An aspartate on one helix of the target, a bacterial IS630 family transposase, meets three binder side chains at once: two arginines and a tyrosine.

Target sequence: MPAAGALAPRAARPDAGRTGRASPDRWPPGGEHAYPVPGAAAPGAAAKKKTVHASERDTAQVRQARRQYWQGIARHAPARLKFVDESGVNIAMTRRYGRARRGQRVHDAVPKNWGRNVTVLGSLSCQGLEAVMTIEGATDGAVFFAYVSQVLAPTLKPGDVVVMDNLGAHKVDGIRSAIEARGAALMYLPPYSPDYSPIEPCWSKLKTYLRAIKARTLEALDQALAHVIDTVTASDAKEWFKHCGYAFH

Starting minibinder, 71 residues: MDEDRRRRDRRIRFRVYLKFPGGLIRFELDPKFDKLKVVDVSDELKKDTREVFKRMRRLLRFLRRRRDRRR

This is the structural model for those sequences.
């Protein structure tokens, strides 16, 4: 995850150039992920959408929301922040190549993609990935509530701040209450601001690893998640935090 | 067969990965068959795994109720 282009210092930086539209040259942002911005800018399994609004609403409203976010988040130590997000993964179960004679009908060997969609819900702190849940299929508000209440919330301590994007599925009744019952707070990312979320490069690491091992089964995905969770260090996580603009003092 | 029953009959599995200082615990939850399975756990874990297991049973019950309510 080199140089994801979201090293936005606060406020004064040209966040329009480094935010929202994070460099797509090394990152297939919207392909499997809930980024609203680049390419297939569909959000994850939640009700995100590619948006004409992003190009039309790169506006004073969005810039103000982004400034207000930084003013609010700056009150909290980065070590207290936990970023929660979804990532969609398509496990491409390639059919066996068609039977062709040697050197003949090479086009018959083109694999067909009929894979499974798996939703990965996770939380990233400056210590690494802490609580991850996968669903064979799409998530919804009930699944997200179950994740927050039964998987994430028990990891929370007083003073923690949970940060997530502001999607409808994330505003299901009870989400805020489950977090606040642990003495933690909930903050939402500003619109069009995946560049402010350190879990995005973490998802990219997972997807890169899946491609490198040619993961084509749910078992391979399970192994990849276990591997990534075990190998993401506090140093890695802190670098992603710094990359997204969060300063450790 | 009723379409609602067919939707309830779909098998959708969930996995949970919990990182602790002593290691990683992995669970598989299958609401269709009311199964909770520990996929892997480090032997060095010092935490009381009974509380984690109780939370996963609670999660499984929630997911079963969700499955029962889907159309």
């Amino acid at each position: 995850m080199p140089a994801a282009g979201a090293l936005a210092p606060r406020a004064a930086r040209p966040d329009a150039g480094r935010t929202g539209r994070a460099s797509p040259d090394r990152w297939p942002p919207g392909g499997e992920h809930a980024y609203p911005v680049p390419g297939a800018a569909a959000p994850g399994a939640a009700a995100k959408k590619k948006t004409v609004h992003a190009s039309e609403r790169d506006t004073a409203q969005v810039r103000q929301a982004r400034r207000q976010y930084w003013q609010g988040i700056a009150r909290h130590a980065p070590a207290r922040l936990k970023f929660v997000d979804e990532s969609g993964v398509n496990i491409a179960m390639t059919r066996r190549y068609g039977r062709a004679r040697r050197g003949q009908r090479v086009h018959d060997a083109v694999p067909k993609n009929w894979g499974r969609n798996v939703t990965v819900l996770g939380s990233l702190s400056c210590q690494g990935l802490e609580a991850v849940m996968t669903i064979e299929g799409a998530t919804d508000g009930a699944v997200f509530f179950a994740y927050v209440s039964q998987v994430l919330a028990p990891t929370l301590k007083p003073g923690d701040v949970v940060v997530m994007d502001n999607l409808g599925a994330h505003k299901v009744d009870g989400i805020r209450s489950a977090i606040e019952a642990r003495g933690a707070a909930l903050m939402y990312l500003p619109p069009y601001s995946p560049d402010y979320s350190p879990i995005e490069p973490c998802w990219s690491k997972l997807k890169t690893y899946l491609r490198a091992i040619k993961a084509r089964t749910l078992e391979a995905l399970d192994q990849a998640l276990a591997h990534v969770i075990d190998t993401v260090t506090a140093s890695d996580a802190k670098e992603w935090f710094k990359h997204c603009g969060y300063a450790f003092h | 067969m009723d379409e609602d029953r067919r939707r309830r009959d779909r098998r959708i599995r969930f996995r949970v990965y919990l990182k602790f200082p002593g290691g990683l615990i992995r669970f598989e939850l299958d609401p269709k068959f009311d199964k909770l399975k520990v996929v892997d756990v480090s032997d060095e874990l010092k935490k009381d795994t009974r509380e984690v297991f109780k939370r996963m049973r609670r999660l499984l019950r929630f997911l079963r109720r969700r499955r029962d309510r889907r159309r």

That aspartate is D222, and its partners are binder R15, R26 and Y17. The binder's first strand pairs with target residues E130 to E136, while its second helix lies along target D140 to P154. Every structure and effect on binding here comes from computational prediction, not measurement. Each round modifies the best design so far, called the reference.

## Round 1: D9→E + V52→K

Neither D9, in the binder's first helix, nor V52, in its second, steadily touches the target. The pair is predicted to be strongly detrimental to binding relative to the reference. E9 only grazes target R116 and K52 finds no partner, so the contacts leave the loss unexplained.

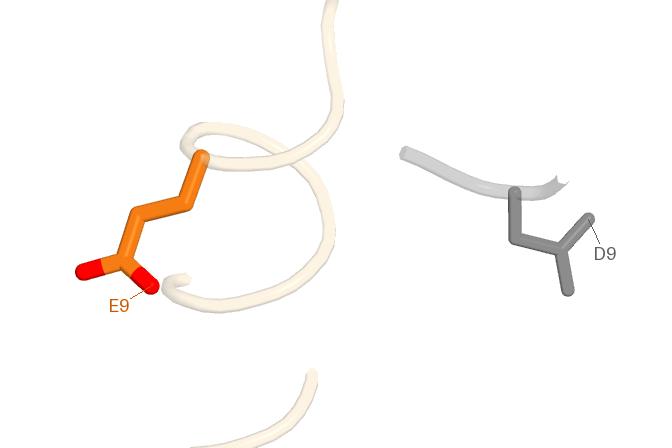
D9→E with the old binder overlaid on the new pose, old side chain gray and new orange; target residues, blue elsewhere, are too distant to draw. Here and below, any dashes link polar atoms that lie close in one sampled model; a bond that most other predictions lack is treated as absent in the text.

## Round 2: R58→Y

R58, in the binder's second helix, rests against target Q150. In the model, the substitution seems to disfavor complex formation relative to the reference. Y58 still meets Q150, but the binder shifts and its R13 loses backbone hydrogen bonds to target E136. Accommodating the ring may strain the strand pairing.

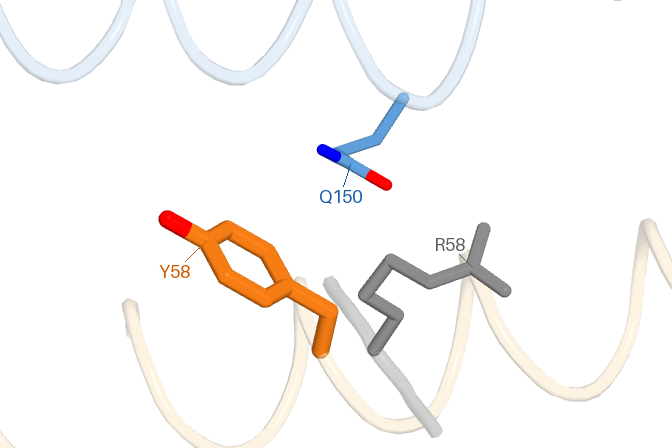
R58→Y beside target Q150.

## Round 3: R15→E + R58→Y

Binder R15 pairs with the backbone of target T134 and forms a salt bridge with D222; R58 touches target Q150. This variant is expected to bind far less avidly than the reference. E15 keeps the backbone pairing but puts a negative charge beside D222. Repulsion probably explains why the pair fares worse than R58→Y alone.

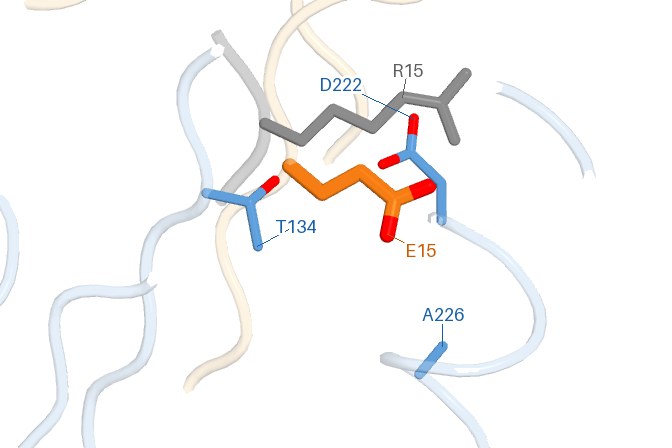
R15→E with target T134, D222 and A226.

## Round 4: R55→N + F62→M

Consider two substitutions in the binder's second helix, where R55 touches target P154 and F62 covers A142, F145 and A146. Predicted affinity is raised, and both are carried into the new reference.

N55 only brushes target Q150 and P154, while M62 lies against F145, A146 and Q150. Binder L59 also gains contact with target M133. Flexible methionine may let the helices fit together better, though neither substitution is tested alone.

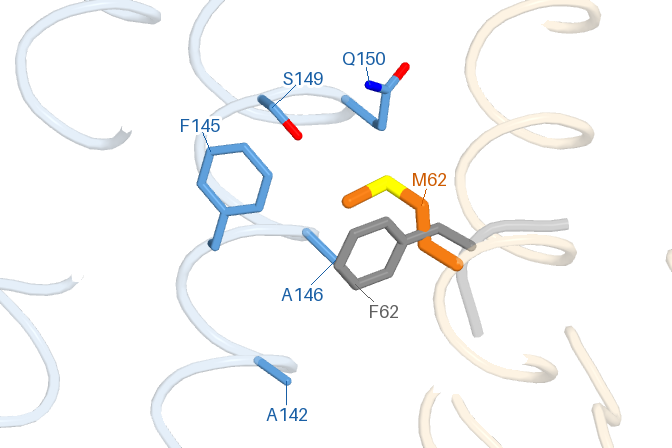
F62→M with target A142, F145, A146, S149 and Q150.

## Round 5: R10→E

R10 sits in a binder loop without lasting target contact. With R10→E, computed binding comes out about equal to the reference, which is retained. E10 also has no partner, probably why reversing the charge matters little.

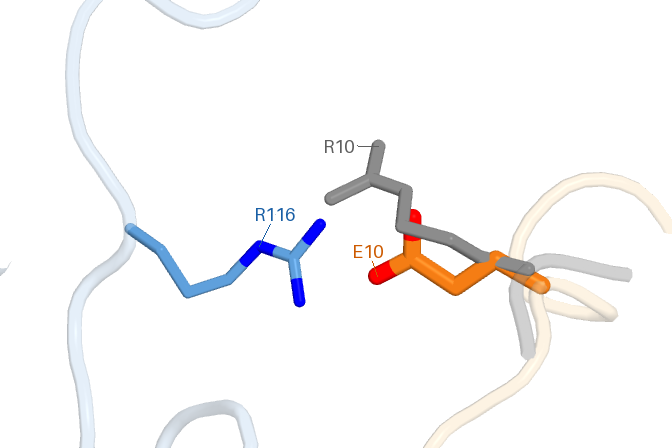
R10→E with target R116.

## Round 6: L18→F + L59→I

On the binder's first strand, L18 touches target A131; on its second helix, L59 touches target M133, A146 and Q150. The pair is predicted to be highly detrimental to binding compared with the reference. F18 meets target V151 instead, and I59 keeps only Q150. Both remain hydrophobic, suggesting that shape matters at one or both positions.

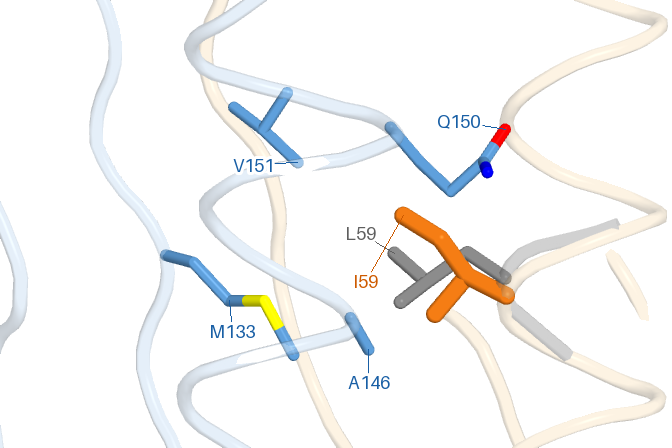
L59→I with target M133, A146, Q150 and V151.

## Round 7: R13→H + Y17→L

Binder R13 holds target E136 through backbone hydrogen bonds and a salt bridge. Along the same strand, Y17 contacts target V132, L225 and I229 and hydrogen-bonds to D222. As modelled, the substitutions seem to disfavor complex formation greatly relative to the reference.

H13 merely grazes target T134, and L17 retains only its backbone bond to V132. Weakening two anchors together probably causes the drop.

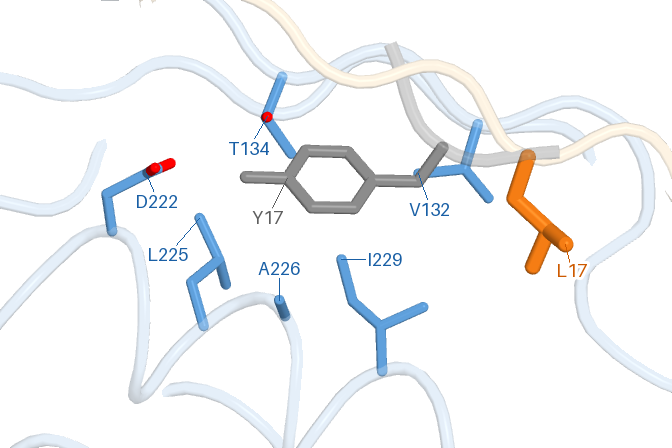
Y17→L with target V132, D222, L225 and I229 among its surroundings.

## Round 8: L63→Q

L63, in the binder's second helix, lightly touches target V143 and A146. By prediction, the binder with L63→Q should bind less avidly than the reference. Q63 skims the same residues and A142, while binder R13 loses some contact with target E136. A polar amide may suit this nonpolar patch poorly.

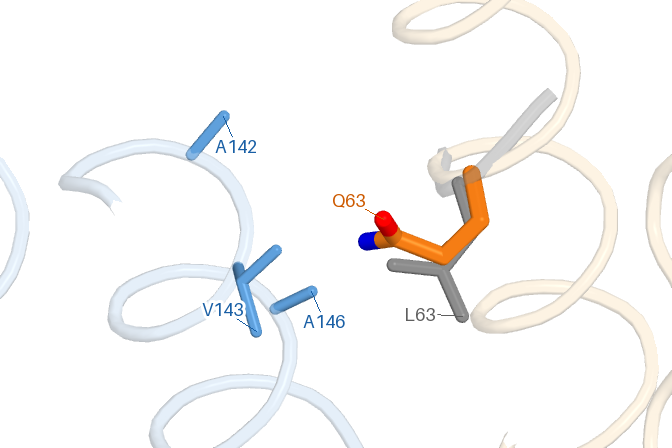
L63→Q with target A142, V143 and A146.

## Round 9: Y17→W

Consider a larger ring at binder Y17, which links target V132 to D222, L225 and I229. Computed affinity is lowered relative to the reference. W17 keeps V132 and I229 and adds target T134 and A226, but loses L225 and D222. The extra bulk apparently cannot replace tyrosine's fit and its hydrogen bond to the aspartate.

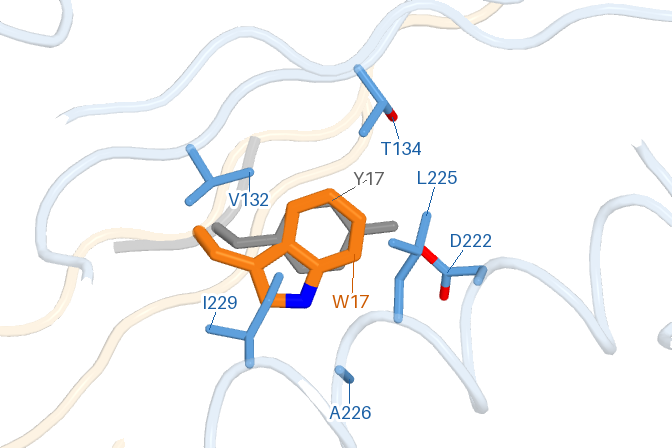
Y17→W with target V132, T134, D222, L225, A226 and I229.

## Round 10: I12→T + R66→I

Binder loop residue I12 leans on target E136. R66, in the second helix, forms a salt bridge with target D140 and touches A142 and V143. With both substitutions, predicted binding comes out level with the reference, so neither is kept.

T12 just reaches E136, and I66 preserves the nonpolar contacts without the salt bridge. That charge pair therefore looks dispensable.

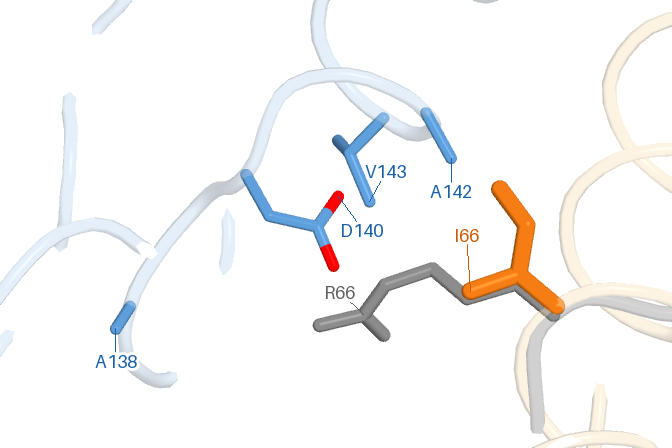
R66→I with target A138, D140, A142 and V143.

## Round 11: Y17→M + R66→K

Binder Y17 spans target V132, D222, L225 and I229, while R66 meets D140, A142 and V143. Relative to the reference, the pair is expected to be very detrimental to binding.

M17 touches target L129 and V132 but leaves the helix bearing D222, and binder R13 loses its backbone bonds to target E136. K66 keeps the salt bridge, making the missing tyrosine the likelier cause, though it is not isolated.

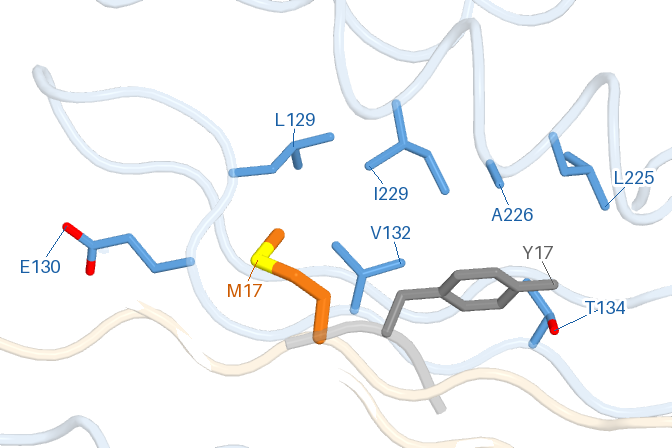
Y17→M with target residues including L129, V132, L225 and I229.

## Round 12: F14→L + M62→F

F14, on the binder's first strand, sits against target I135 and V143; binder M62 meets target F145, A146 and Q150. In the prediction, the pair seems to strongly disfavor complex formation relative to the reference.

L14 trades V143 for M133, and the restored F62 covers A142, V143 and A146. A shorter reach at position 14 and the partial reversal of round 4 may both contribute.

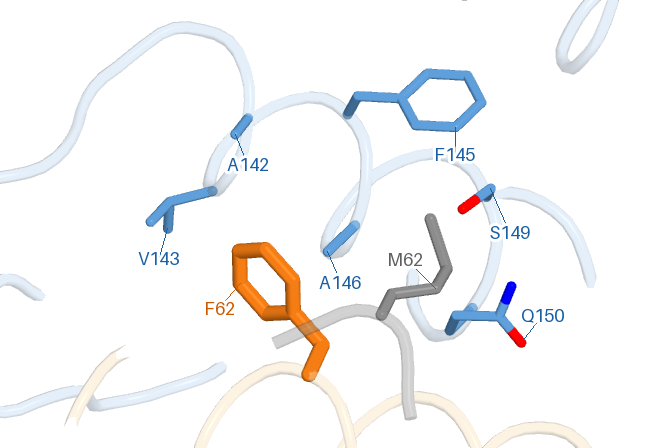
M62→F with target A142, V143, F145, A146, S149 and Q150.

## Round 13: F14→W

Binder F14 bridges I135 on the target's strand and V143 on its helix. The binder with F14→W is predicted to bind much less avidly than the reference. W14 touches the same residues, but neighboring I12 and R13 lose contacts with target E136. The larger ring plausibly displaces this end of the binder's strand.

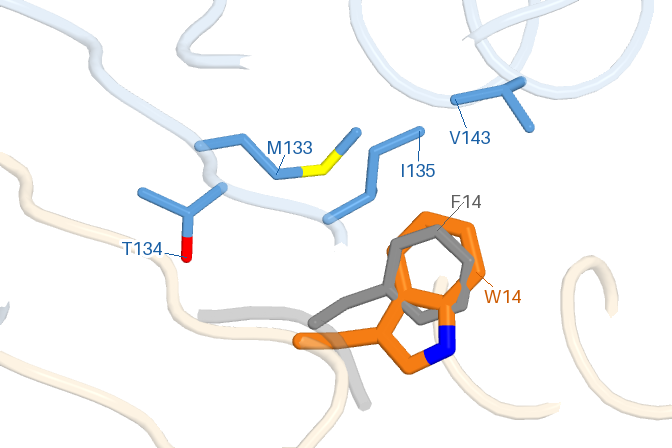
F14→W with target M133, T134, I135 and V143.

## Round 14: G22→D

Consider G22→D, in the loop between the binder's strands, where glycine has no steady partner on the target. Modelled affinity is raised over the reference, and D22 joins N55 and M62 in the new one. D22 makes no stable contact either, so the interface offers no explanation; it might steady the loop.

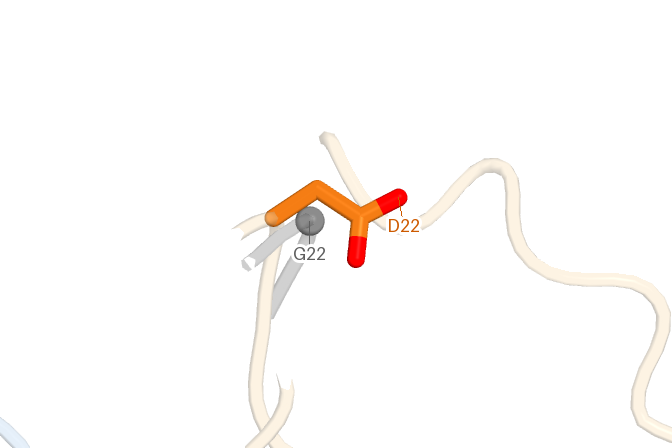
G22→D, with no target residue near enough to draw.

## Round 15: I12→S + R70→L

Binder I12 touches target E136, and R70, near the end of the second helix, forms a salt bridge with target D140. With this pair, computed binding roughly matches the reference, which stands. S12 adds a hydrogen bond to the E136 backbone, while L70 loses contact. The effects may cancel, or both may be small.

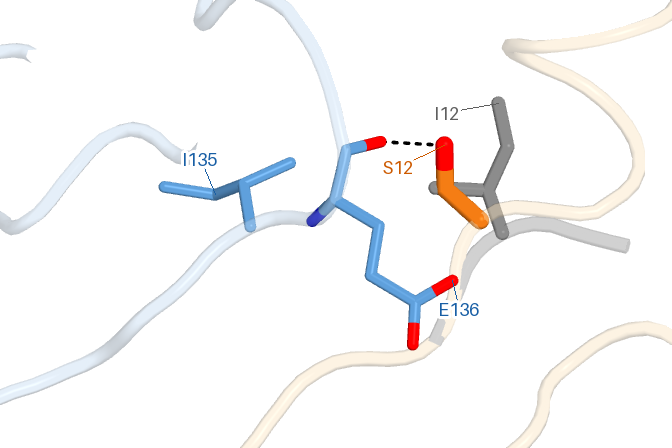
I12→S with target I135 and E136.

## Round 16: P21→G

P21 lies between the binder's strands with no persistent target contact. P21→G is predicted to be neutral for binding relative to the reference and is not kept. G21 likewise makes no contact, and proline's rigidity appears unnecessary here.

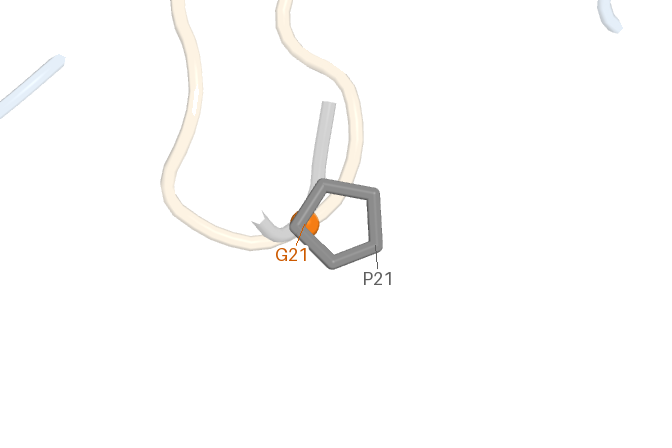
P21→G, with no target residue near enough to draw.

## What the target wants

The best design overall comes from round 14 and carries G22→D + R55→N + F62→M. It is predicted to bind better than the start, with a confidently modelled interface.

Final sequence: MDEDRRRRDRRIRFRVYLKFPDGLIRFELDPKFDKLKVVDVSDELKKDTREVFKNMRRLLRMLRRRRDRRR

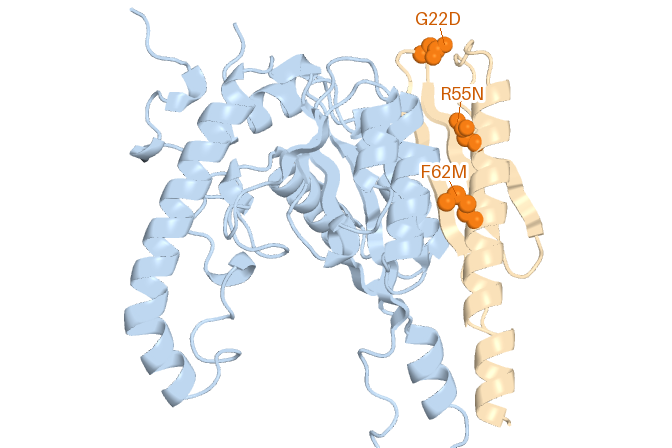
The final complex, target pale blue and binder pale orange, with side chains that differ from the start as orange spheres.

The predictions favor a binder strand, R13 to K19, paired with target E130 to E136; many poorer variants loosen its hold on E136. Along that strand they prefer phenylalanine at 14 against target I135 and V143, arginine at 15 beside target D222, and tyrosine at 17, which combines nonpolar packing with a hydrogen bond to D222.

On the binder's second helix, they favor R58 against target Q150, nonpolar L59 and L63 around target A146, and M62 together with N55. Aspartate is preferred at loop position 22, while binder positions 10, 12, 21, 66 and 70 appear more tolerant.

The predictions argue against a negative charge at binder position 15, tryptophan at 14 or 17, tyrosine at 58 and glutamine at 63. Even conservative swaps deserve caution, as L18→F + L59→I shows, and D9→E + V52→K warns that residues outside the interface are not always free to change.